Designing a minibinder against a Panagrolaimus nuclear receptor domain

The target is a protein from a Panagrolaimus nematode that contains a nuclear receptor ligand-binding domain.

Target sequence: MDHTDMEEALAVLAGFPFFAELSEIDKMALFNRFWMPFSLLERIYDTLNTLDSASTMDGDFIVLQNGSVFDLNGLLKASNPTILEKTAFEAWHMLVPLMKKIEPHCLEVMYIFCCILWNTSYLDSPISKDGEEVIRRGRLIIHKEMREFYDYDEIQWERIYALRHVLIQTEKCVEEYKKAN

Starting binder: MDFDDFKEEVKEFLAEIKESDDDDDDEEDLVKRLHKIGKKLAKLADEDLSDDDFEELEELLFDAIEIVIEKLE

A model of the two together, with the target as the first chain:
Amino acid sequence: MDHTDMEEALAVLAGFPFFAELSEIDKMALFNRFWMPFSLLERIYDTLNTLDSASTMDGDFIVLQNGSVFDLNGLLKASNPTILEKTAFEAWHMLVPLMKKIEPHCLEVMYIFCCILWNTSYLDSPISKDGEEVIRRGRLIIHKEMREFYDYDEIQWERIYALRHVLIQTEKCVEEYKKAN
Amino acid sequence: MDFDDFKEEVKEFLAEIKESDDDDDDEEDLVKRLHKIGKKLAKLADEDLSDDDFEELEELLFDAIEIVIEKLE
């Protein structure tokens, strides 16, 4: 799981031209923070795209990277789950309704991923001054691209509010998961 | 509405929500006020603001969004 999730996250980051401009130390600092919230949210997004809305009404199913379907509520009801399993289920149940309500376009999901990547608030080590400038440019570009995506329509801010709600809750869920470890 | 007036409107909203008691806040009202502010920001984008000025306004709005979401939990 972790190795495959990290490899998928690295493949996504390889496609970001601003990420390639960072020093190896700055890249590692951002990646170490990025991969868990990315992996959680990517699993939710992939599940919602793979299963119909009736199958996900209860928020109970995950599509794994191998394409199989896992029943979260069945596991919780039928077993005595560990604290870590309960924390992961709570994260999933918090985020699935938010994502279902948005029905995000793939570009809107990429916005959330970019915001997670460029958030330096919880890093174990500081980003260099050159790295901070790269990150600033990355933030400017993604926000400009989102304005263009919505064609400057006023609906954009209802969408942005909802996307940032997912962003904030995803990061909180990962931090709670890490604390339970 | 010009840039300076809008900037002050957002700062006043931020100050208000930072000081208000979570128990006294009307969730629906705060979200509606945020969306109105965001719509005004979208209109300012048509007025050819510099990228730095627009980023400054967006960052204030994102700060407000975070506070409102934390109040609603």

The site is mostly helical. It offers the target's aromatic Y152, W157 and Y161, its aliphatic L140 and I168, and charged residues including R147, E154, R164 and K172. The 73-residue binder faces it with its second and third helices; every residue numbered above 100 is the target's. All structures and binding effects here are computed, not measured, and may be mistaken. Each mutant is built on, and compared with, the reference, the best design up to that point.

Q: Is complex formation predicted to be favoured or disfavoured by G38→H/L61→N?

A: Disfavoured. In the reference, the second helix's G38 hydrogen-bonds to the target's W157 through its backbone, and the third helix's L61 lies against the same tryptophan. The mutant cannot be placed reliably. Histidine may crowd the ring, and asparagine may be too polar a neighbour.

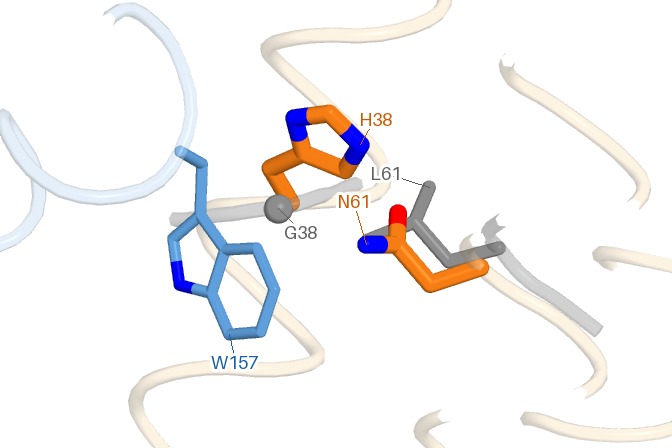
G38→H/L61→N beside W157, with old side chains gray, new ones orange and target residues blue. Here and below, any dashes link polar atoms that lie close in one sampled model; the text goes by what most predictions agree on, which may be fewer bonds.

Q: What is the expected affinity change for K39→H/F62→Q?

A: None to speak of. H39 leaves E154 to touch W157 and hydrogen-bond to E158. Q62 gives up phenylalanine's contacts with H143 and W157 but hydrogen-bonds to R164, while the bond from G38 disappears. Gains and losses may cancel, and the reference stays.

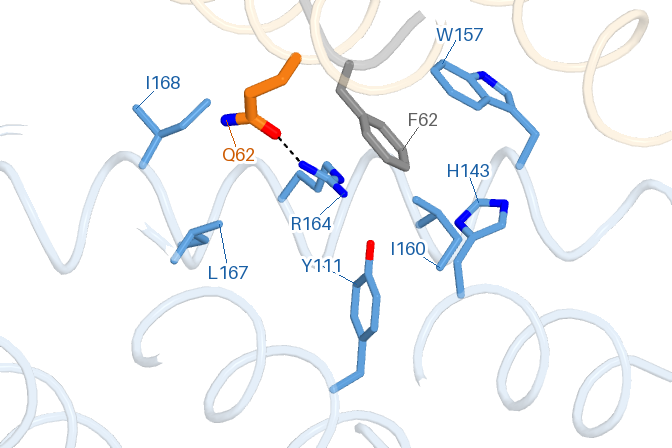
F62→Q among the target's H143, W157, I160 and R164.

Q: Is E58→A/E73→Q likely to strengthen binding?

A: No, it probably weakens it. Alanine in the third helix loses both the contact with H143 and the salt bridge to R147, although the binder's D51 picks up that arginine. At the binder's tip, Q73 trades a salt bridge with K172 for a hydrogen bond. Removing two acids that face positive charges plausibly explains the decline.

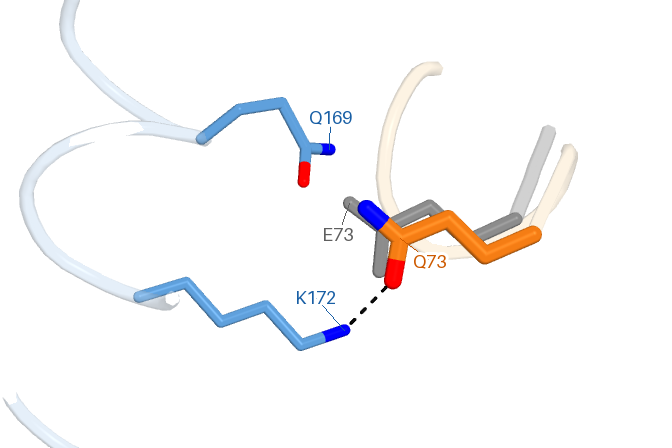
E73→Q with the target's Q169 and K172.

Q: How is E58→Q/L61→I predicted to change binding?

A: It leaves binding about as it is. Q58 has no salt bridge to R147, but it hydrogen-bonds to H143 and reaches W157, which may compensate. I61 keeps a hydrophobic side chain against W157, as leucine did. Neither mutation is kept.

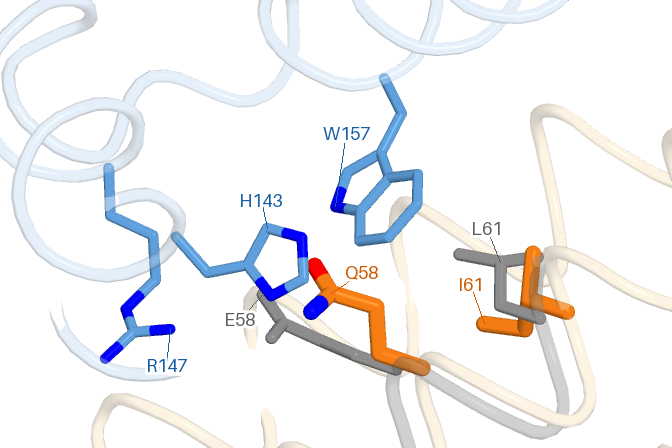
E58→Q/L61→I near the target's H143, R147 and W157.

Q: Does H35→L/A42→N enhance binding in the model?

A: Yes, greatly. Both positions are in the second helix. H35 rested against E158; leucine keeps that contact and adds a nonpolar surface against W157. A42 only grazed Y152, Q156 and W157, whereas asparagine's amide reaches far enough to hydrogen-bond to Q156 and W157. Either change could drive the gain, and both enter the new reference.

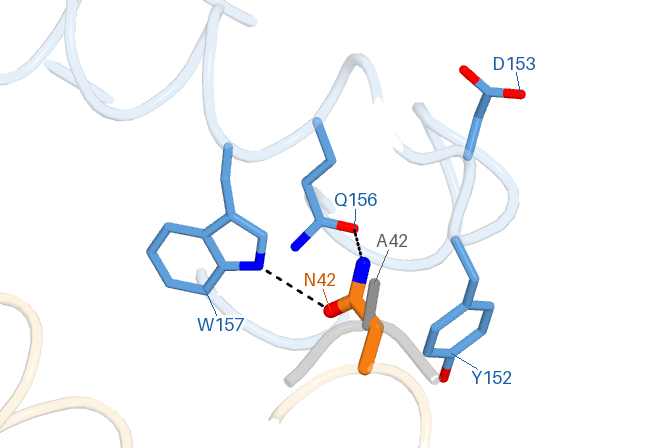
A42→N with the target's Y152, D153, Q156 and W157.

Q: Which is predicted to bind more tightly, G38→H/D51→F or the reference?

A: The reference, by a wide margin. The mutant yields no dependable complex. Phenylalanine cannot form the salt bridge to K144 made by D51, which also touches L140 from the start of the third helix. Histidine at 38 has now accompanied two setbacks, suggesting little room beside W157, though it never appears alone.

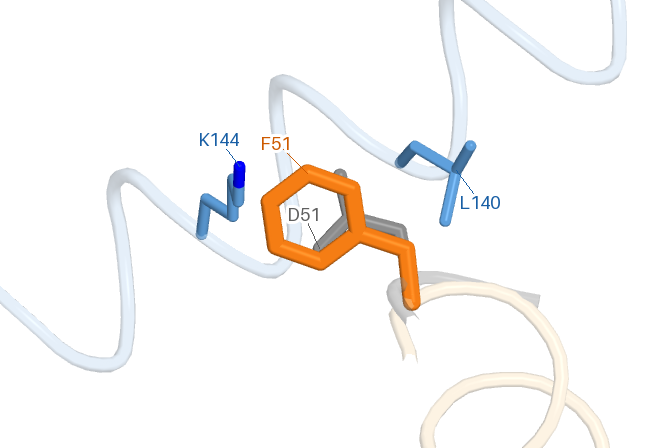
D51→F near the target's L140 and K144, with the mutant laid onto the reference's pose.

Q: Does the model favour complex formation with I69→S/L72→V?

A: It finds formation essentially unaffected. Late in the third helix, I69 touches Y161, H165 and I168; the smaller serine keeps only H165, but hydrogen-bonds to it. Position 72 merely brushes the target with either side chain. The polar bond may offset the lost hydrophobic contact, and the reference stands.

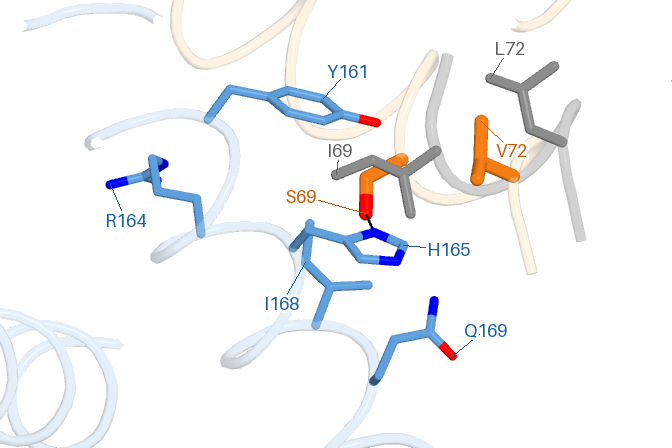
I69→S/L72→V facing the target's Y161, H165, I168 and Q169.

Q: What affinity change should we expect from K43→E/E66→D?

A: An increase. Position 43 has no lasting contact with the target before or after. In the third helix, D66 stays against I168 and adds a salt bridge to R164, so the shorter acid seems better placed, though an indirect effect of E43 remains possible. The binder's I69 also gains R164, while its D52 loses R136. Both mutations are carried forward.

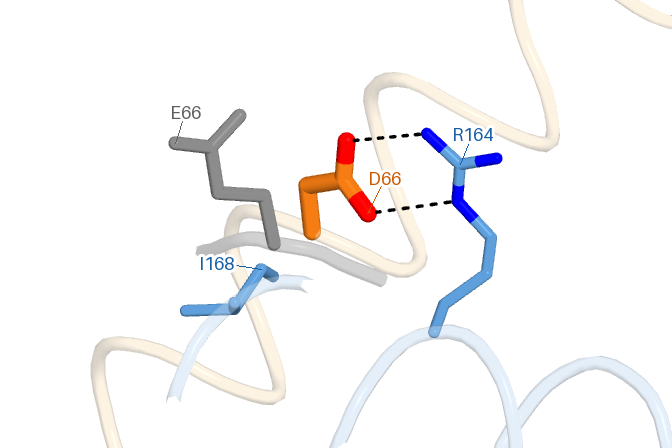
E66→D with the target's R164 and I168.

Q: Is binding likely to be stronger with E55→Q/L61→D?

A: No, it is probably much weaker. E55 lay against L140 and L61 against W157, but the mutant's position on the target is too uncertain to give contacts. Glutamine preserves glutamate's shape, so suspicion falls on aspartate, which puts a charge where leucine met an aromatic ring.

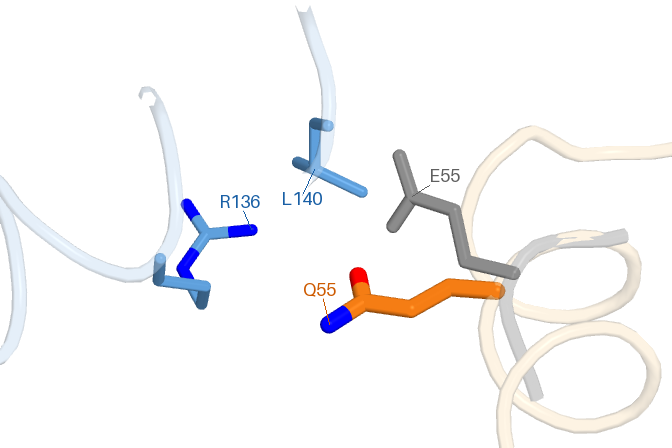
E55→Q near the target's R136 and L140, with the mutant laid onto the reference's pose.

Q: What does V31→K/F62→V do to modelled binding?

A: It boosts it. K31, in the second helix, touches Y161 as valine did; lysine's long hydrocarbon stem can suit an aromatic ring. V62 lets go of I160 but retains H143, W157 and R164, and the binder's E58 now reaches W157. The smaller residue may let the helix settle better, but the contacts do not separate the two mutations. This becomes the reference.

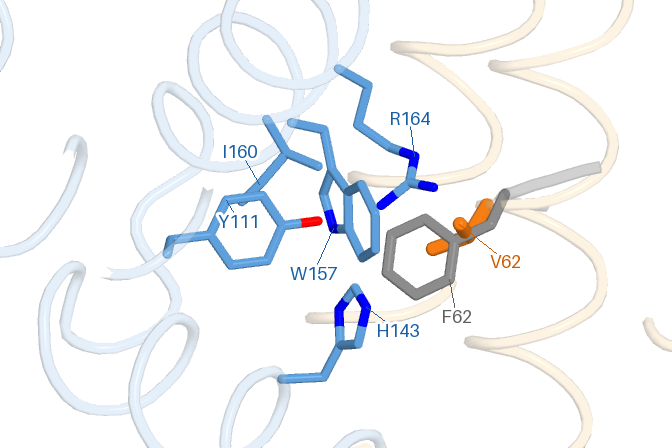
F62→V among the target's H143, W157, I160 and R164.

Q: Is E55→L/V68→I predicted to enhance binding?

A: No, binding is about unaltered. L55 extends its contact from L140 to R139 and H143, and I68 meets Y161 as valine did. Meanwhile, the binder's L34 loses Y161 and its V62 loses W157. Extra contact at the edge may be offset at the centre, and the pair is set aside.

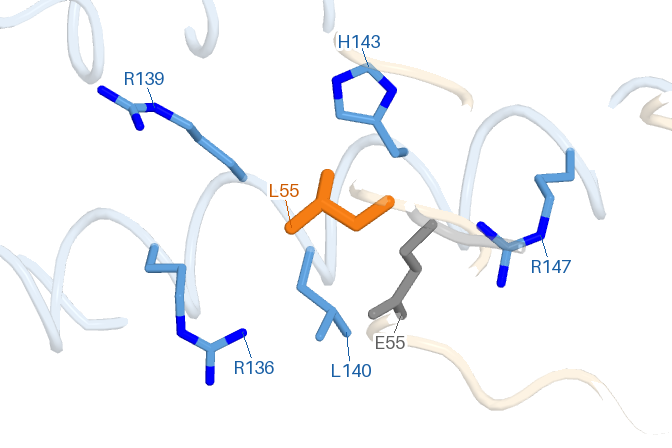
E55→L near the target's R139, L140 and H143.

Q: Compare E55→S/L61→K with the reference: which should bind more tightly?

A: The reference, by far. Serine hardly reaches L140. K61 still touches W157 and hydrogen-bonds to Q156, but the binder's N42 loses its bond to W157 and its contact with Y152, turning to R147. As with aspartate, a charge at 61 seems to disturb the tryptophan's surroundings, although serine may contribute.

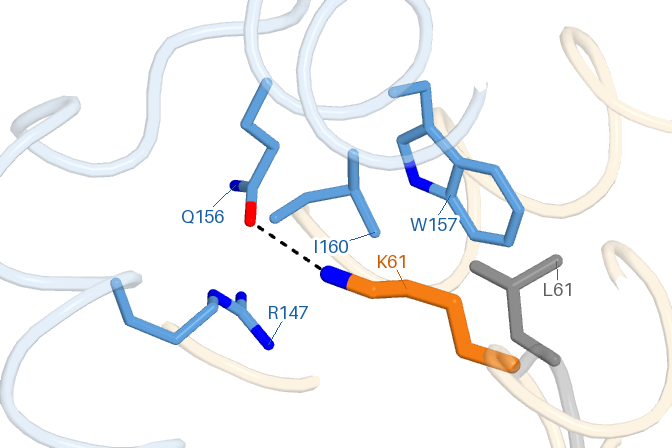
L61→K with the target's R147, Q156, W157 and I160.

Q: Is the computed complex favoured or disfavoured by L34→A/E58→A?

A: Neither, so the reference remains. A34 no longer reaches Y161. A58 loses the R147 salt bridge but this time stays against H143 and W157, and D51 gains a salt bridge to K144. Those retained and added contacts may explain why alanine at 58 is tolerated in this setting.

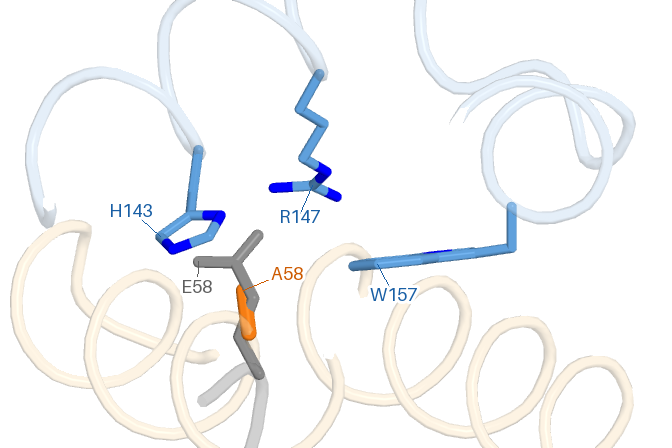
E58→A near the target's H143, R147 and W157.

Q: How is affinity expected to change with N42→I/E55→K?

A: It decreases. Isoleucine touches Y152, E154 and W157, but its side chain cannot make asparagine's hydrogen bonds to Q156, W157 and the Y152 backbone. The bond from G38 to W157 goes too. K55 still meets L140, so the lost bonds are the likelier cause, though the charge reversal could matter.

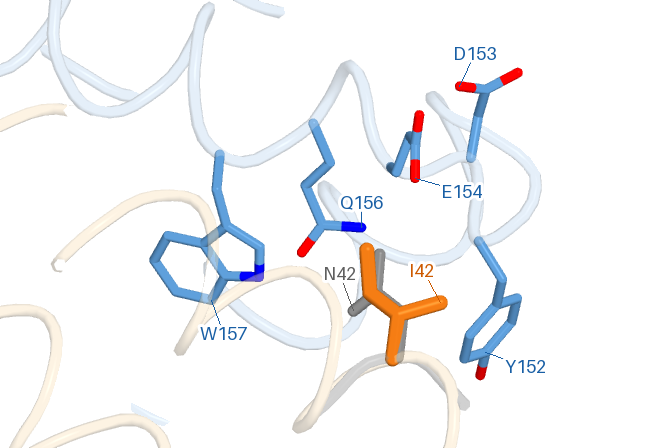
N42→I among the target's Y152, E154, Q156 and W157.

Q: Is K39→N/L61→V likely to tighten binding?

A: No, it is probably neutral and is not adopted. N39 gives up lysine's salt bridge to E154 and only skims E154 and W157. V61 remains against W157, consistent with that spot accepting several branched hydrophobic residues.

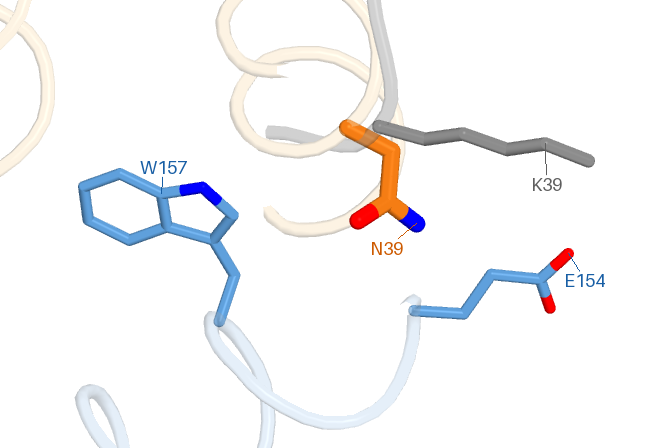
K39→N with the target's E154 and W157.

Q: How does K39→N/D63→E alter predicted binding?

A: Hardly at all, and the reference holds. Neither acid at 63, in the third helix, engages the target consistently, which makes this a cleaner look at N39. The salt bridge to E154 vanishes again and appears to be worth little.

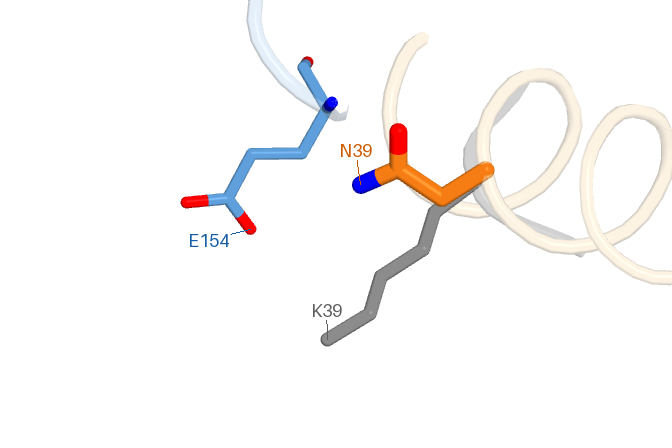
K39→N beside the target's E154.

Q: Does V68→I/E73→Q enhance binding in the prediction?

A: No, there is no appreciable change. I68 keeps Y161, while L34 again loses it. Q73 replaces the K172 salt bridge with a hydrogen bond, apparently an adequate substitute here. Neither mutation is carried forward.

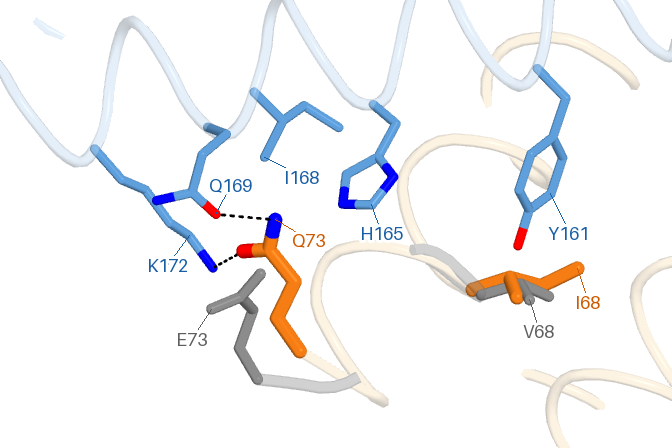
V68→I/E73→Q near the target's Y161, H165, Q169 and K172.

The best design overall therefore combines H35→L/A42→N, K43→E/E66→D and V31→K/F62→V. It has a confidently modelled interface and is predicted to bind far better than the starting binder.

Final binder: MDFDDFKEEVKEFLAEIKESDDDDDDEEDLKKRLLKIGKKLNELADEDLSDDDFEELEELLVDAIDIVIEKLE

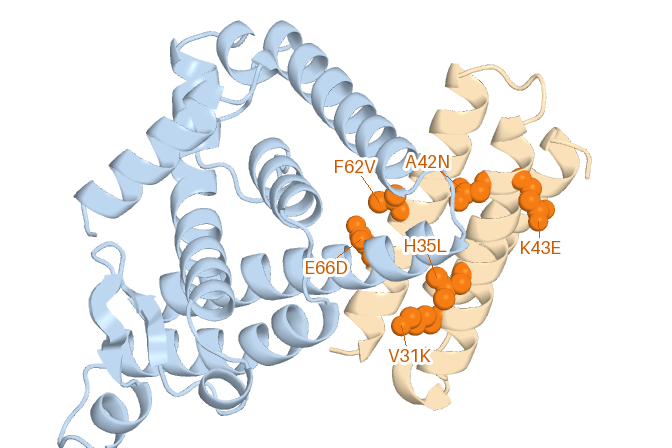
The final complex, with the target pale blue, the binder pale orange and side chains that differ from the start as orange spheres.

What does this target want from a binder? The predictions favour a close fit around its W157, with the caution that mutations always came in pairs. On the binder, that means glycine at 38, leucine at 35 and a branched hydrophobic residue at 61, whether leucine, isoleucine or valine. They favour asparagine at 42, hydrogen-bonding to Q156, W157 and the Y152 backbone, and a short acid at 66 facing R164. Valine suffices at 62, while K31, L34, I65, V68 and I69 surround Y161, with some latitude at 34, 68 and 69.

The salt bridges from binder positions 39, 58 and 73 each look dispensable, although removing the last two together lowered predicted binding. The changes to avoid, by these predictions, are a bulky residue such as histidine at 38, a polar or charged residue at 61, and a purely hydrophobic replacement for N42.